# Designing a minibinder against an Rrf2 family transcriptional regulator

How can a small helical protein cover a surface that is partly greasy and partly charged? This site, on a bacterial Rrf2 family transcriptional regulator, mixes aromatic and aliphatic side chains with arginines, acidic residues and loop backbone. A binder must exclude water from the first kind without stranding polar groups of the second.

Target sequence: MHEGMMAFSKSWGYGVRALVHLASSEDSERRWQSGELAEETGLPASYLSKILSSLATAGLLDSARGRGGGVRLATPADKIKLSDIAAATDDLPGEEPSTGAMIGAPETLVAGLSERWQPYRRGLLEYLATTTVADLMDK

Starting binder, 80 residues in three helices: DDDEIEEAQIVIQLMKIIDFLIKINLKGEKISKEEKKEIVEKVKKKVEKLKKKIKNSPFQGFAQELLEIIKFLLEELEKQ

Structure prediction before any mutation:
């Protein structure tokens, strides 16, 4: 199914929106259940639960189970880079092909990758690596 | 804001499509012509859907270049 090929394409954005919401909370020690967070953000509840788990596994959220449980930031908002979120949601671009992988490839393909793709890839990665959740907060 | 984050999300999705198309292009004859044609059609459909979500934002120009790179990679794949 083509959805399996691109299944993670929305996860980053939902993760960013969830983390911005948590960071904007006046009580940083408050824990949020996935359902509460979904309601407050308008995000799909079932999908959000999976994303929050990925963020917790990555150390961006602190998660506790049971009554009074939920998630809260484990990393300060000004230290959470957008690239950290992309890594946690498996949304980072793959590594550039090695020189060995390019052997025998058409010269037009190689030139297009080096002249057009790689500069744009680097620019986006730089943006993701230098922009934090704190930078996106509406204050 | 939410619109800006959604558009940045689309840019990441376009980058992931590019990663995929690069891998497919480099596999060459290991992938049949029939499979390549199916991939091209599925990617075109997904790209059209994403393209409609890009509006007036700082990411529109960046997304446009990514779309041109995808077009290039699809054309390279079709040559095989």
């Amino acid at each position: 199914m083509h959805e399996g090929m691109m299944a993670f394409s929305k996860s980053w954005g939902y993760g960013v929106r969830a983390l911005v919401h948590l960071a904007s909370s006046e009580d940083s020690e408050r824990r949020w259940q996935s359902g509460e967070l979904a309601e407050e953000t308008g995000l799909p509840a079932s999908y959000l639960s999976k994303i929050l788990s990925s963020l917790a596994t990555a150390g961006l959220l602190d998660s506790a189970r049971g009554r009074g449980g939920g998630v809260r930031l484990a990393t300060p908002a000004d230290k959470i880079k957008l690239s950290d979120i992309a890594a946690a949601t498996d949304d980072l671009p793959g590594e550039e092909p090695s020189t060995g992988a390019m052997i025998g490839a058409p010269e037009t393909l190689v030139a297009g990758l080096s002249e057009r793709w790689q500069p744009y890839r680097r620019g986006l990665l730089e943006y993701l690596a230098t922009t934090t959740v704190a930078d996106l907060m509406d204050k | 804001d939410d619109d800006e984050i959604e558009e940045a999300q689309i840019v990441i999705q376009l980058m992931k499509i590019i990663d995929f198309l690069i891998k497919i292009n480099l596999k060459g004859e290991k992938i049949s012509k029939e499979e390549k044609k199916e991939i091209v059609e599925k990617v075109k459909k997904k790209v059209e859907k994403l393209k409609k979500k890009i509006k007036n934002s700082p990411f529109q120009g960046f997304a446009q270049e990514l779309l041109e790179i995808i077009k290039f990679l699809l054309e390279e794949l079709e040559k095989q």

All structures and effects on binding described here are computed, not measured. Each variant is built on the best design so far and compared with it. Substitutions are always in the binder and carry forward only where stated.

## 1. I5Y

Q: Is any binding benefit predicted from I5Y?

A: None. It is a predicted liability. In helix 1, the binder's I5 rests against target G13, V16 and R17. Tyrosine instead meets target Y14 and P44, and the binder sits differently, suggesting that the ring is too large for the original spot.

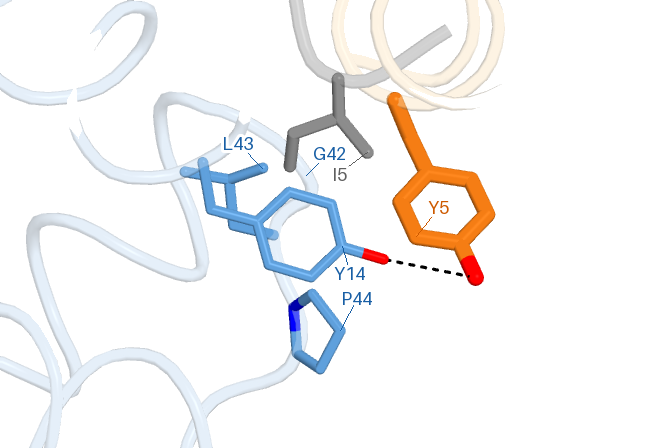
I5Y with the old binder overlaid, showing the old side chain in gray, the new one in orange, and target Y14, L43 and P44 in blue. Each close-up shows one of several predicted models, with close polar atoms joined by dashes; the text follows the consensus of the predictions, so the two can differ.

## 2. F72Y

Q: What happens to predicted affinity when F72Y is introduced?

A: It falls. In helix 3, the binder's F72 lies against target T108, L109 and G112. Tyrosine adds hydrogen bonds to the backbone of T108 and L109, but the binder's E76 loses its packing against L109. The new bonds may not repay the cost of taking a hydroxyl out of water.

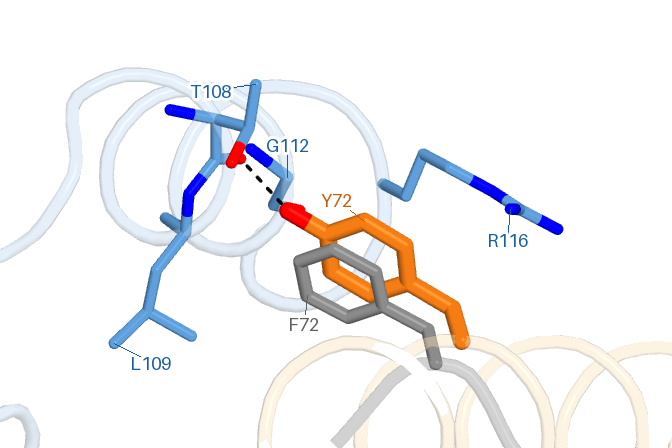
F72Y beside target T108, L109 and G112.

## 3. Q9Y/K16Y

Q: Does modelled binding survive Q9Y/K16Y intact?

A: No, it weakens sharply, and no reliable binding arrangement emerges. In helix 1, the binder's Q9 touches target K10, W12 and G13 and hydrogen-bonds to the G13 backbone, while its K16 lies against target D91. Bulky rings may suit these polar contacts poorly, but either substitution could be responsible.

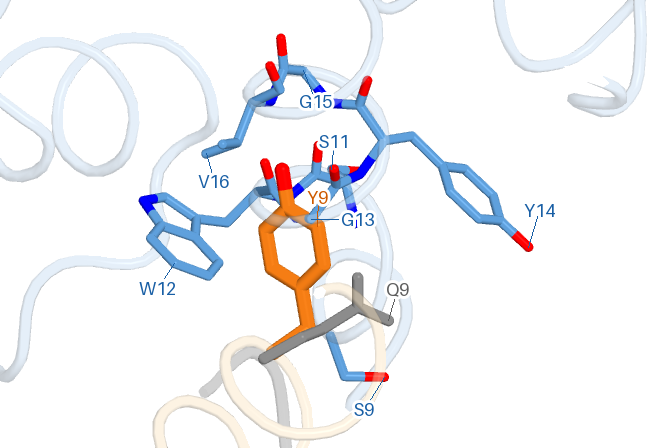
Q9Y, overlaid on the earlier pose, near target S9, W12 and G13.

## 4. E65Q/E76S

Q: What is the predicted verdict on E65Q/E76S?

A: Strongly detrimental, with the binder's placement left uncertain. Both positions are in helix 3. The binder's E65 forms a salt bridge with target R116 and touches Y120, while its E76 hydrogen-bonds to target T108 and touches L109. The variant removes two negative charges and shortens one side chain, and this pairing cannot show which change matters.

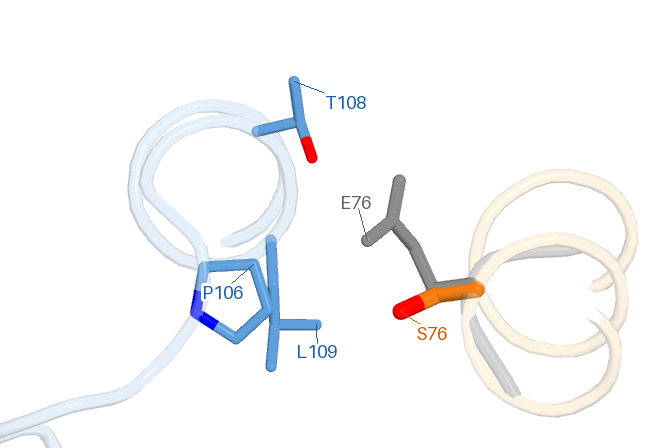
E76S, overlaid on the earlier pose, near target P106, T108 and L109.

## 5. V43F/F59L

Q: True or false: V43F/F59L and the best design so far are predicted to bind about equally?

A: False; the variant is predicted to bind far worse and has no dependable pose. The binder's V43, in helix 2, touches target M6, and its F59, in helix 3, meets target Y127. Crowding at the first position or loss of aromatic contact at the second could explain this.

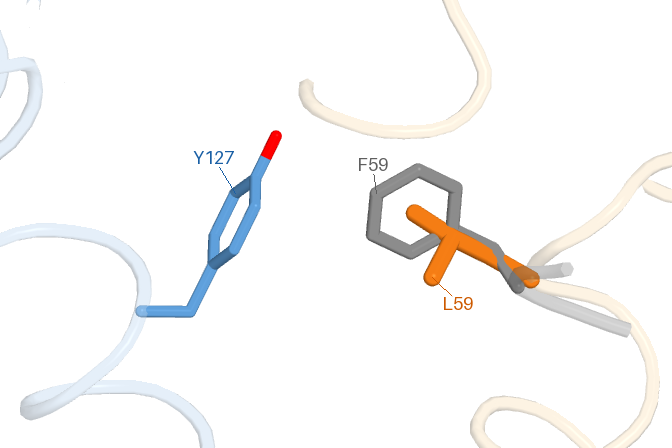
F59L, overlaid on the earlier pose, beside target Y127.

## 6. K16Y

Q: Is any binding benefit expected from K16Y alone?

A: None. It is a severe predicted liability, and the complex cannot be modelled with confidence. The binder's flexible, positive K16 plausibly suits acidic target D91 better than a rigid, neutral ring does. This substitution suffices for a loss like that in variant 3, leaving the effect of Q9Y unknown.

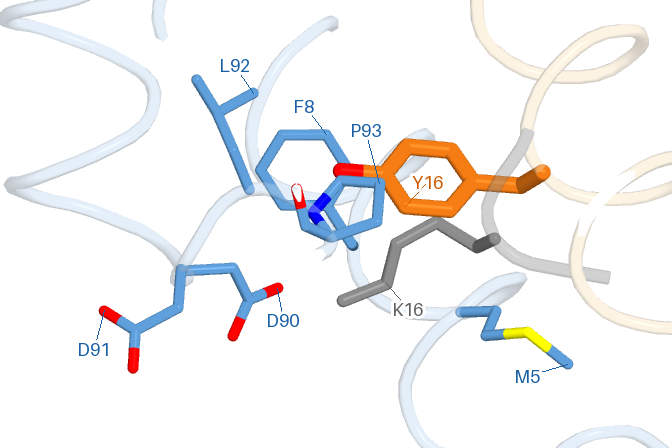
K16Y near target D90, D91, L92 and P93.

## 7. Q13K

Q: How does computed affinity respond to Q13K?

A: It falls steeply, leaving no trustworthy pose. The binder's Q13, in helix 1, only grazes target S9 and K10, so lost contact hardly explains the result. Repulsion between the new lysine and target K10 is one possibility.

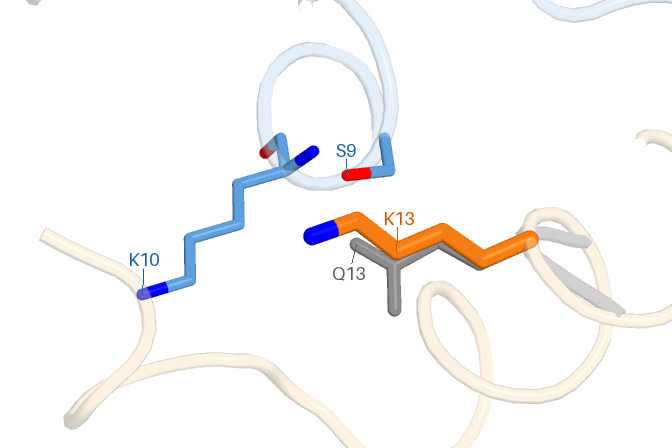
Q13K, overlaid on the earlier pose, near target S9 and K10.

## 8. D19I/F62L

Q: Does predicted binding come through D19I/F62L intact?

A: No, it weakens greatly, and the docking becomes uncertain. The binder's D19, in helix 1, touches target P93 and hydrogen-bonds to the G94 backbone. Its F62, in helix 3, lies against target Y120 and L124. Isoleucine's side chain cannot hydrogen-bond and leucine offers less surface than phenylalanine, so both are suspects.

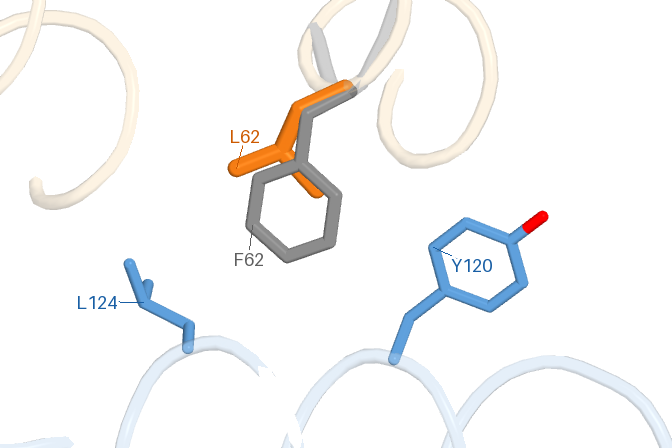
F62L, overlaid on the earlier pose, near target Y120 and L124.

## 9. I5W

Q: What is the computed verdict on I5W?

A: Detrimental. Where the binder's isoleucine meets target G13, V16 and R17, tryptophan keeps only R17 and reaches Y14 and L43. As with tyrosine, the pose changes, supporting the inference that large rings fit poorly here.

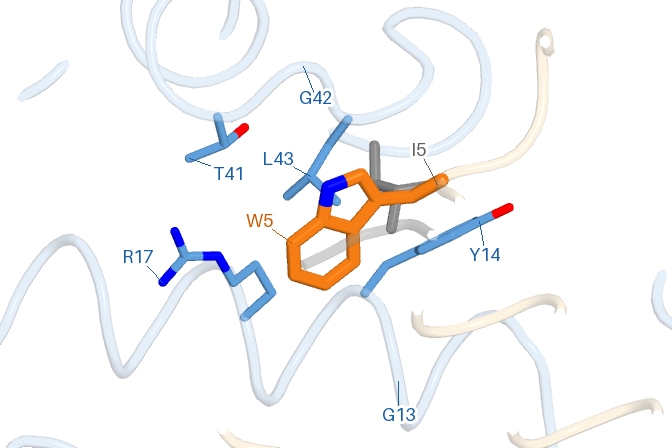
I5W, with the old binder overlaid, near target G13, Y14, R17 and L43.

## 10. A8R/K16R

Q: True or false: A8R/K16R leaves predicted binding about the same?

A: False; predicted binding is far worse, with no convincing placement. The binder's small A8, in helix 1, sits against target W12, where arginine may not fit. K16R keeps the positive charge beside target D91 but changes its shape. Their effects cannot be separated.

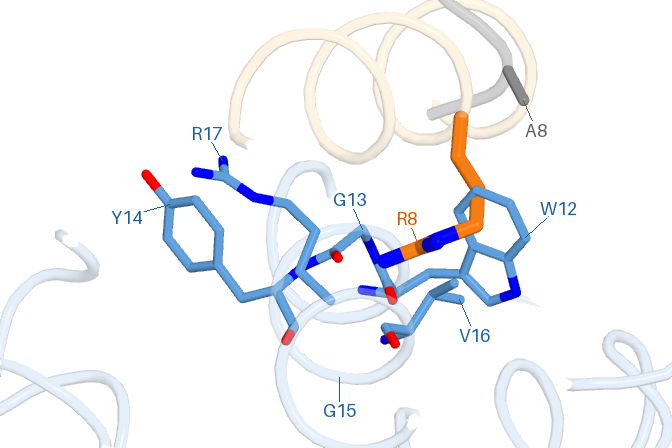
A8R, overlaid on the earlier pose, near target W12, V16 and R17.

## 11. D19M

Q: Does D19M bring any predicted binding benefit?

A: None. It is a major predicted liability and yields no reliable complex. Methionine cannot copy aspartate's side-chain hydrogen bonding at the backbone of target G94. Together with variant 8, this suggests that the target's loop prefers a polar partner at binder position 19.

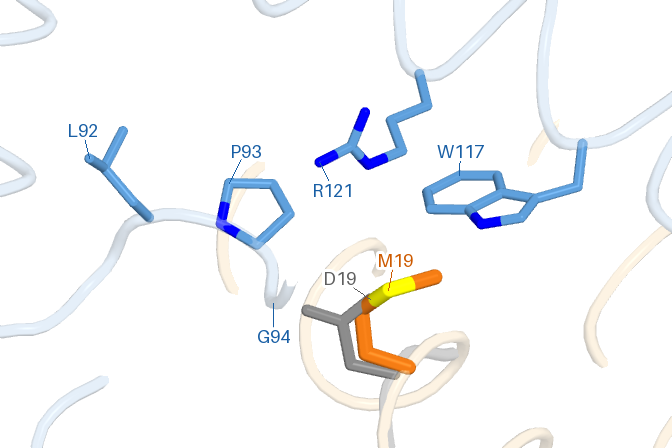
D19M, overlaid on the earlier pose, near target P93, G94 and W117.

## 12. I12L/I22K

Q: What happens to modelled affinity with I12L/I22K?

A: It drops sharply, and the pose is unresolved. In helix 1, the binder's I12 contacts target W12, and its I22 contacts target L113 and W117. Putting a charge against that greasy pair seems the likelier problem, although the change in branching at position 12 is not tested alone.

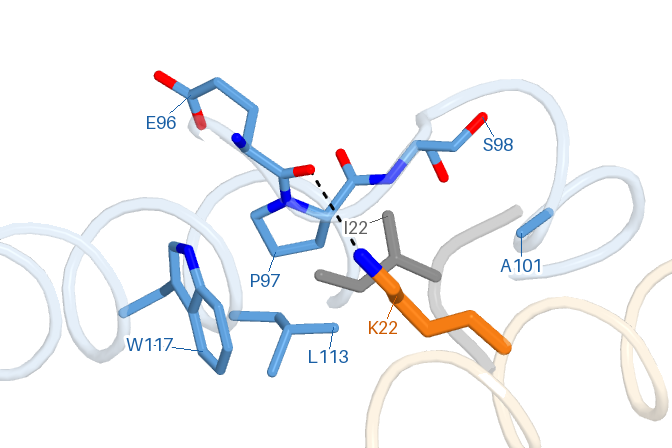
I22K near target P97, L113 and W117.

## 13. E76P

Q: Does computed binding survive E76P intact?

A: Yes, and it improves. Proline gives up the contacts that the binder's E76 makes with target T108 and L109 and finds no lasting replacement. Elsewhere, new hydrogen bonds join binder E4 to target Y127, binder Q13 to the target's F8 backbone, and binder K16 to the target's L92 backbone. Binder Q9 loses its packing against target G13.

Proline may reshape the end of helix 3 and let the binder settle differently, but the local contacts do not explain the gain. E76P carries forward.

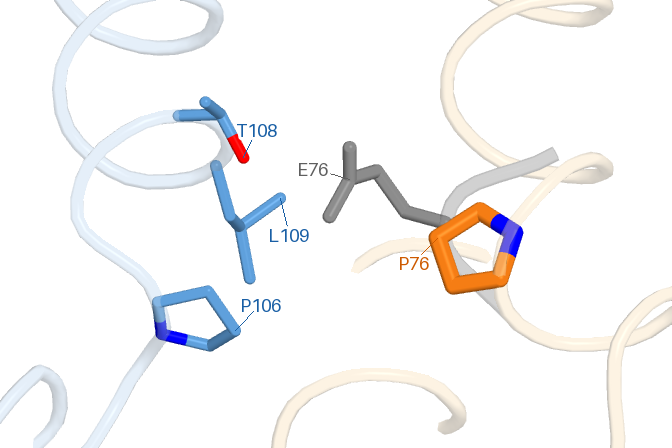
E76P near target P106, T108 and L109.

## 14. I5W

Q: What is the predicted verdict on I5W now that P76 is present?

A: Strongly detrimental, with no credible pose. The binder's I5 now touches target L136 as well as G13, V16 and R17. Tryptophan fares poorly in both backgrounds, consistent with limited room at this position.

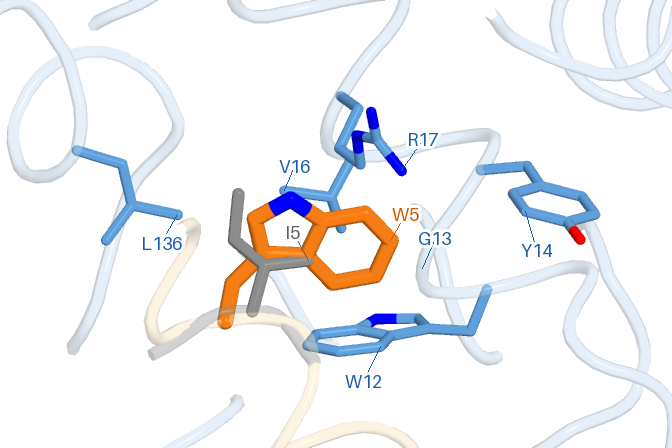
I5W, overlaid on the earlier pose, near target G13, V16, R17 and L136.

## 15. L26A

Q: True or false: L26A and the best design so far are expected to bind about equally?

A: False; the variant is expected to bind worse. The binder's L26, in helix 1, reaches target P97 and M102, whereas alanine makes no stable contact. Binder I22 picks up P97, but the hydrogen bonds from binder E4 to target Y127 and binder Q13 to target F8 disappear, as does binder I5's contact with target G13. Leucine may help seat the whole helix.

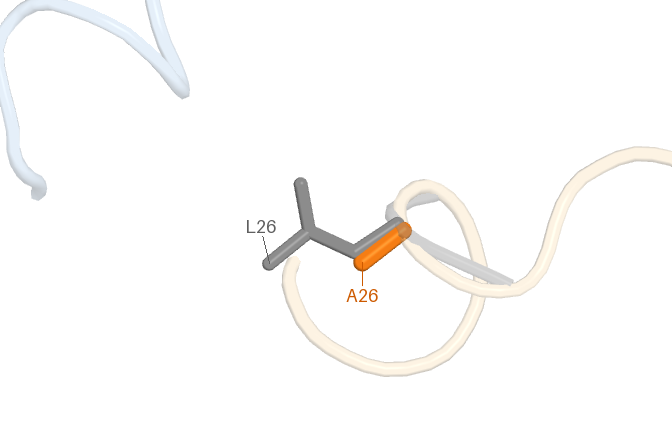
L26A, with the old binder overlaid and no target residue close enough to draw.

## 16. N25L/F72Y

Q: Is any binding benefit predicted from N25L/F72Y?

A: None. The pair is a severe predicted liability, and the binding arrangement is uncertain. The binder's N25, in helix 1, only brushes target L109, while its F72 covers target T108, L109 and G112. F72Y is unfavorable in the starting design, but N25L may also contribute here.

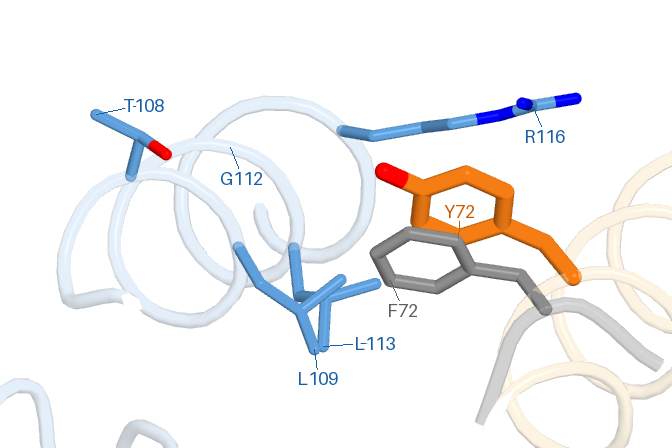
F72Y near target T108, L109, G112 and L113.

## 17. N25L/Q80N

Q: What happens to expected affinity when N25L/Q80N is introduced?

A: It falls steeply, again without a dependable pose. The binder's N25 scarcely reaches target L109, and its terminal Q80 has no persistent partner, so contacts do not explain the loss. Suspicion falls on N25L, shared with variant 16, though it is never isolated.

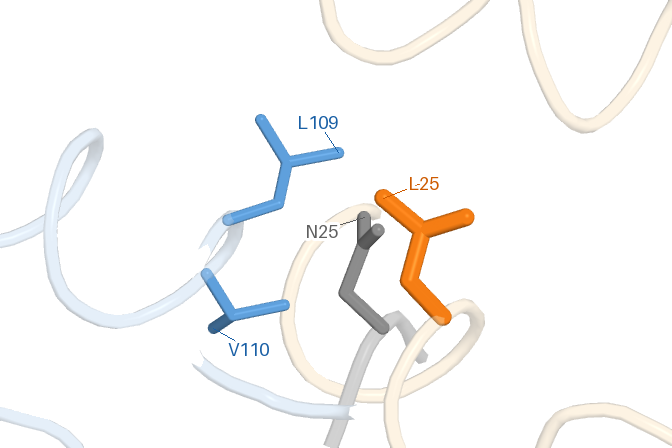
N25L near target L109 and V110.

## 18. M15A/E65Q

Q: Does predicted binding survive M15A/E65Q intact?

A: Yes, and it improves greatly. The binder's M15, in helix 1, contacts target W117, R121 and L124, while alanine touches P93 instead. Binder Q65 keeps the glutamate's contact with target Y120; the salt bridge to R116 is already absent in the best design so far. Binder A8 gains contact with target Y127, and binder K16 loses contact with target F8.

A smaller residue at position 15 may let the helix nestle closer, but neither substitution can take sole credit. E65Q also appears in the unfavorable variant 4, so its company seems to matter. Both substitutions carry forward.

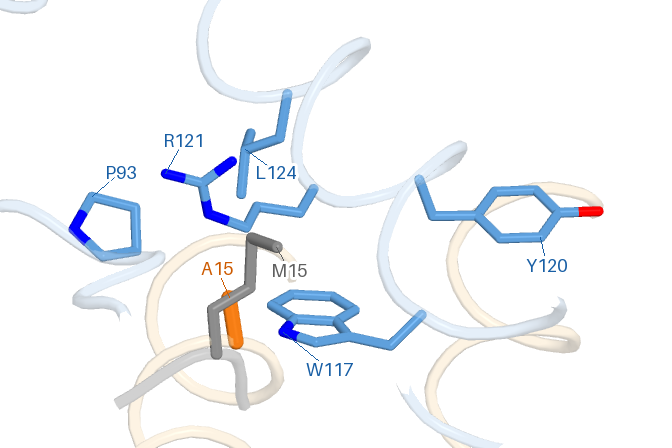
M15A near target P93, W117, R121 and L124.

## 19. F20K/I69V

Q: What is the modelled verdict on F20K/I69V?

A: Strongly detrimental, with no well-defined placement. The binder's F20, in helix 1, lies against target G4, and its I69, in helix 3, against target R116 and W117. Replacing a ring with a charge or trimming the isoleucine could each cost nonpolar contact.

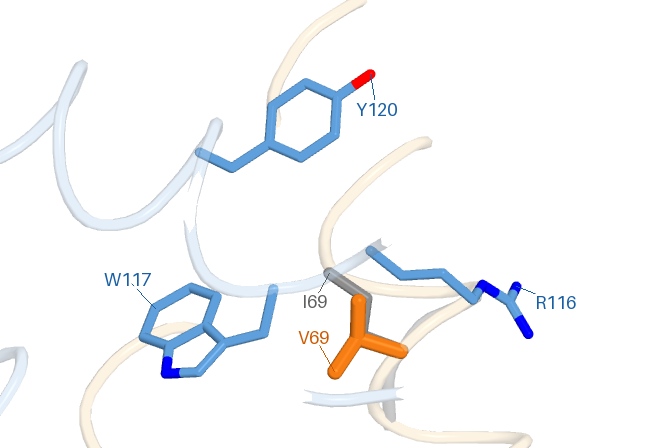
I69V, overlaid on the earlier pose, near target R116, W117 and Y120.

## What this target wants from a binder

The best design overall is variant 18, which carries M15A/E65Q/E76P. It has a confidently modelled interface and is predicted to bind far better than the starting design.

Final sequence: DDDEIEEAQIVIQLAKIIDFLIKINLKGEKISKEEKKEIVEKVKKKVEKLKKKIKNSPFQGFAQQLLEIIKFLLEPLEKQ

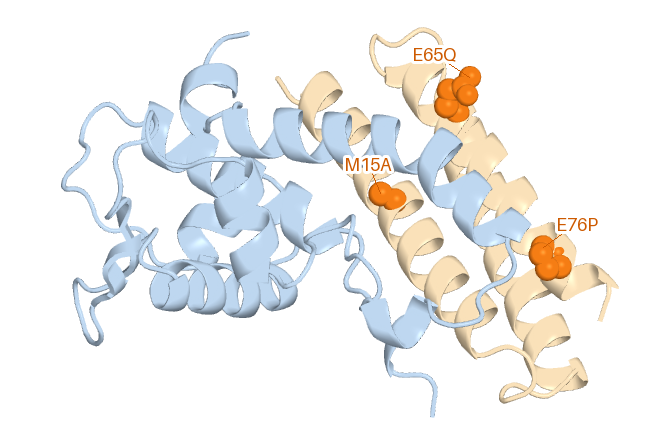
The final complex, with the target in pale blue, the binder in pale orange, and side chains that differ from the start as orange spheres.

The predictions favor nonpolar coverage from helices 1 and 3. Single substitutions support binder I5 against target G13, V16 and R17, binder L26 against target P97 and M102, and binder F72 against target L109 and G112. Binder A8 and I12 also cover target W12, binder I18, L66 and I69 cover target W117, binder I22 meets target L113, and binder F59 and F62 meet target Y127 and Y120 respectively. These further preferences rest only on modelled contacts or paired substitutions.

Polar side chains are favored where the binder meets the target's loops: K16 beside target D91 and the L92 backbone, D19 at the target's G94 and E95 backbone, and Q13 at target S9. The predictions also favor proline at binder position 76 and the combination of a small A15 with a neutral Q65, so neither bulk nor a salt bridge is automatically worth keeping.

They disfavor large rings at binder position 5, tyrosine at 16 or 72, lysine at 13, a greasy side chain at 19, and trimming 26 to alanine.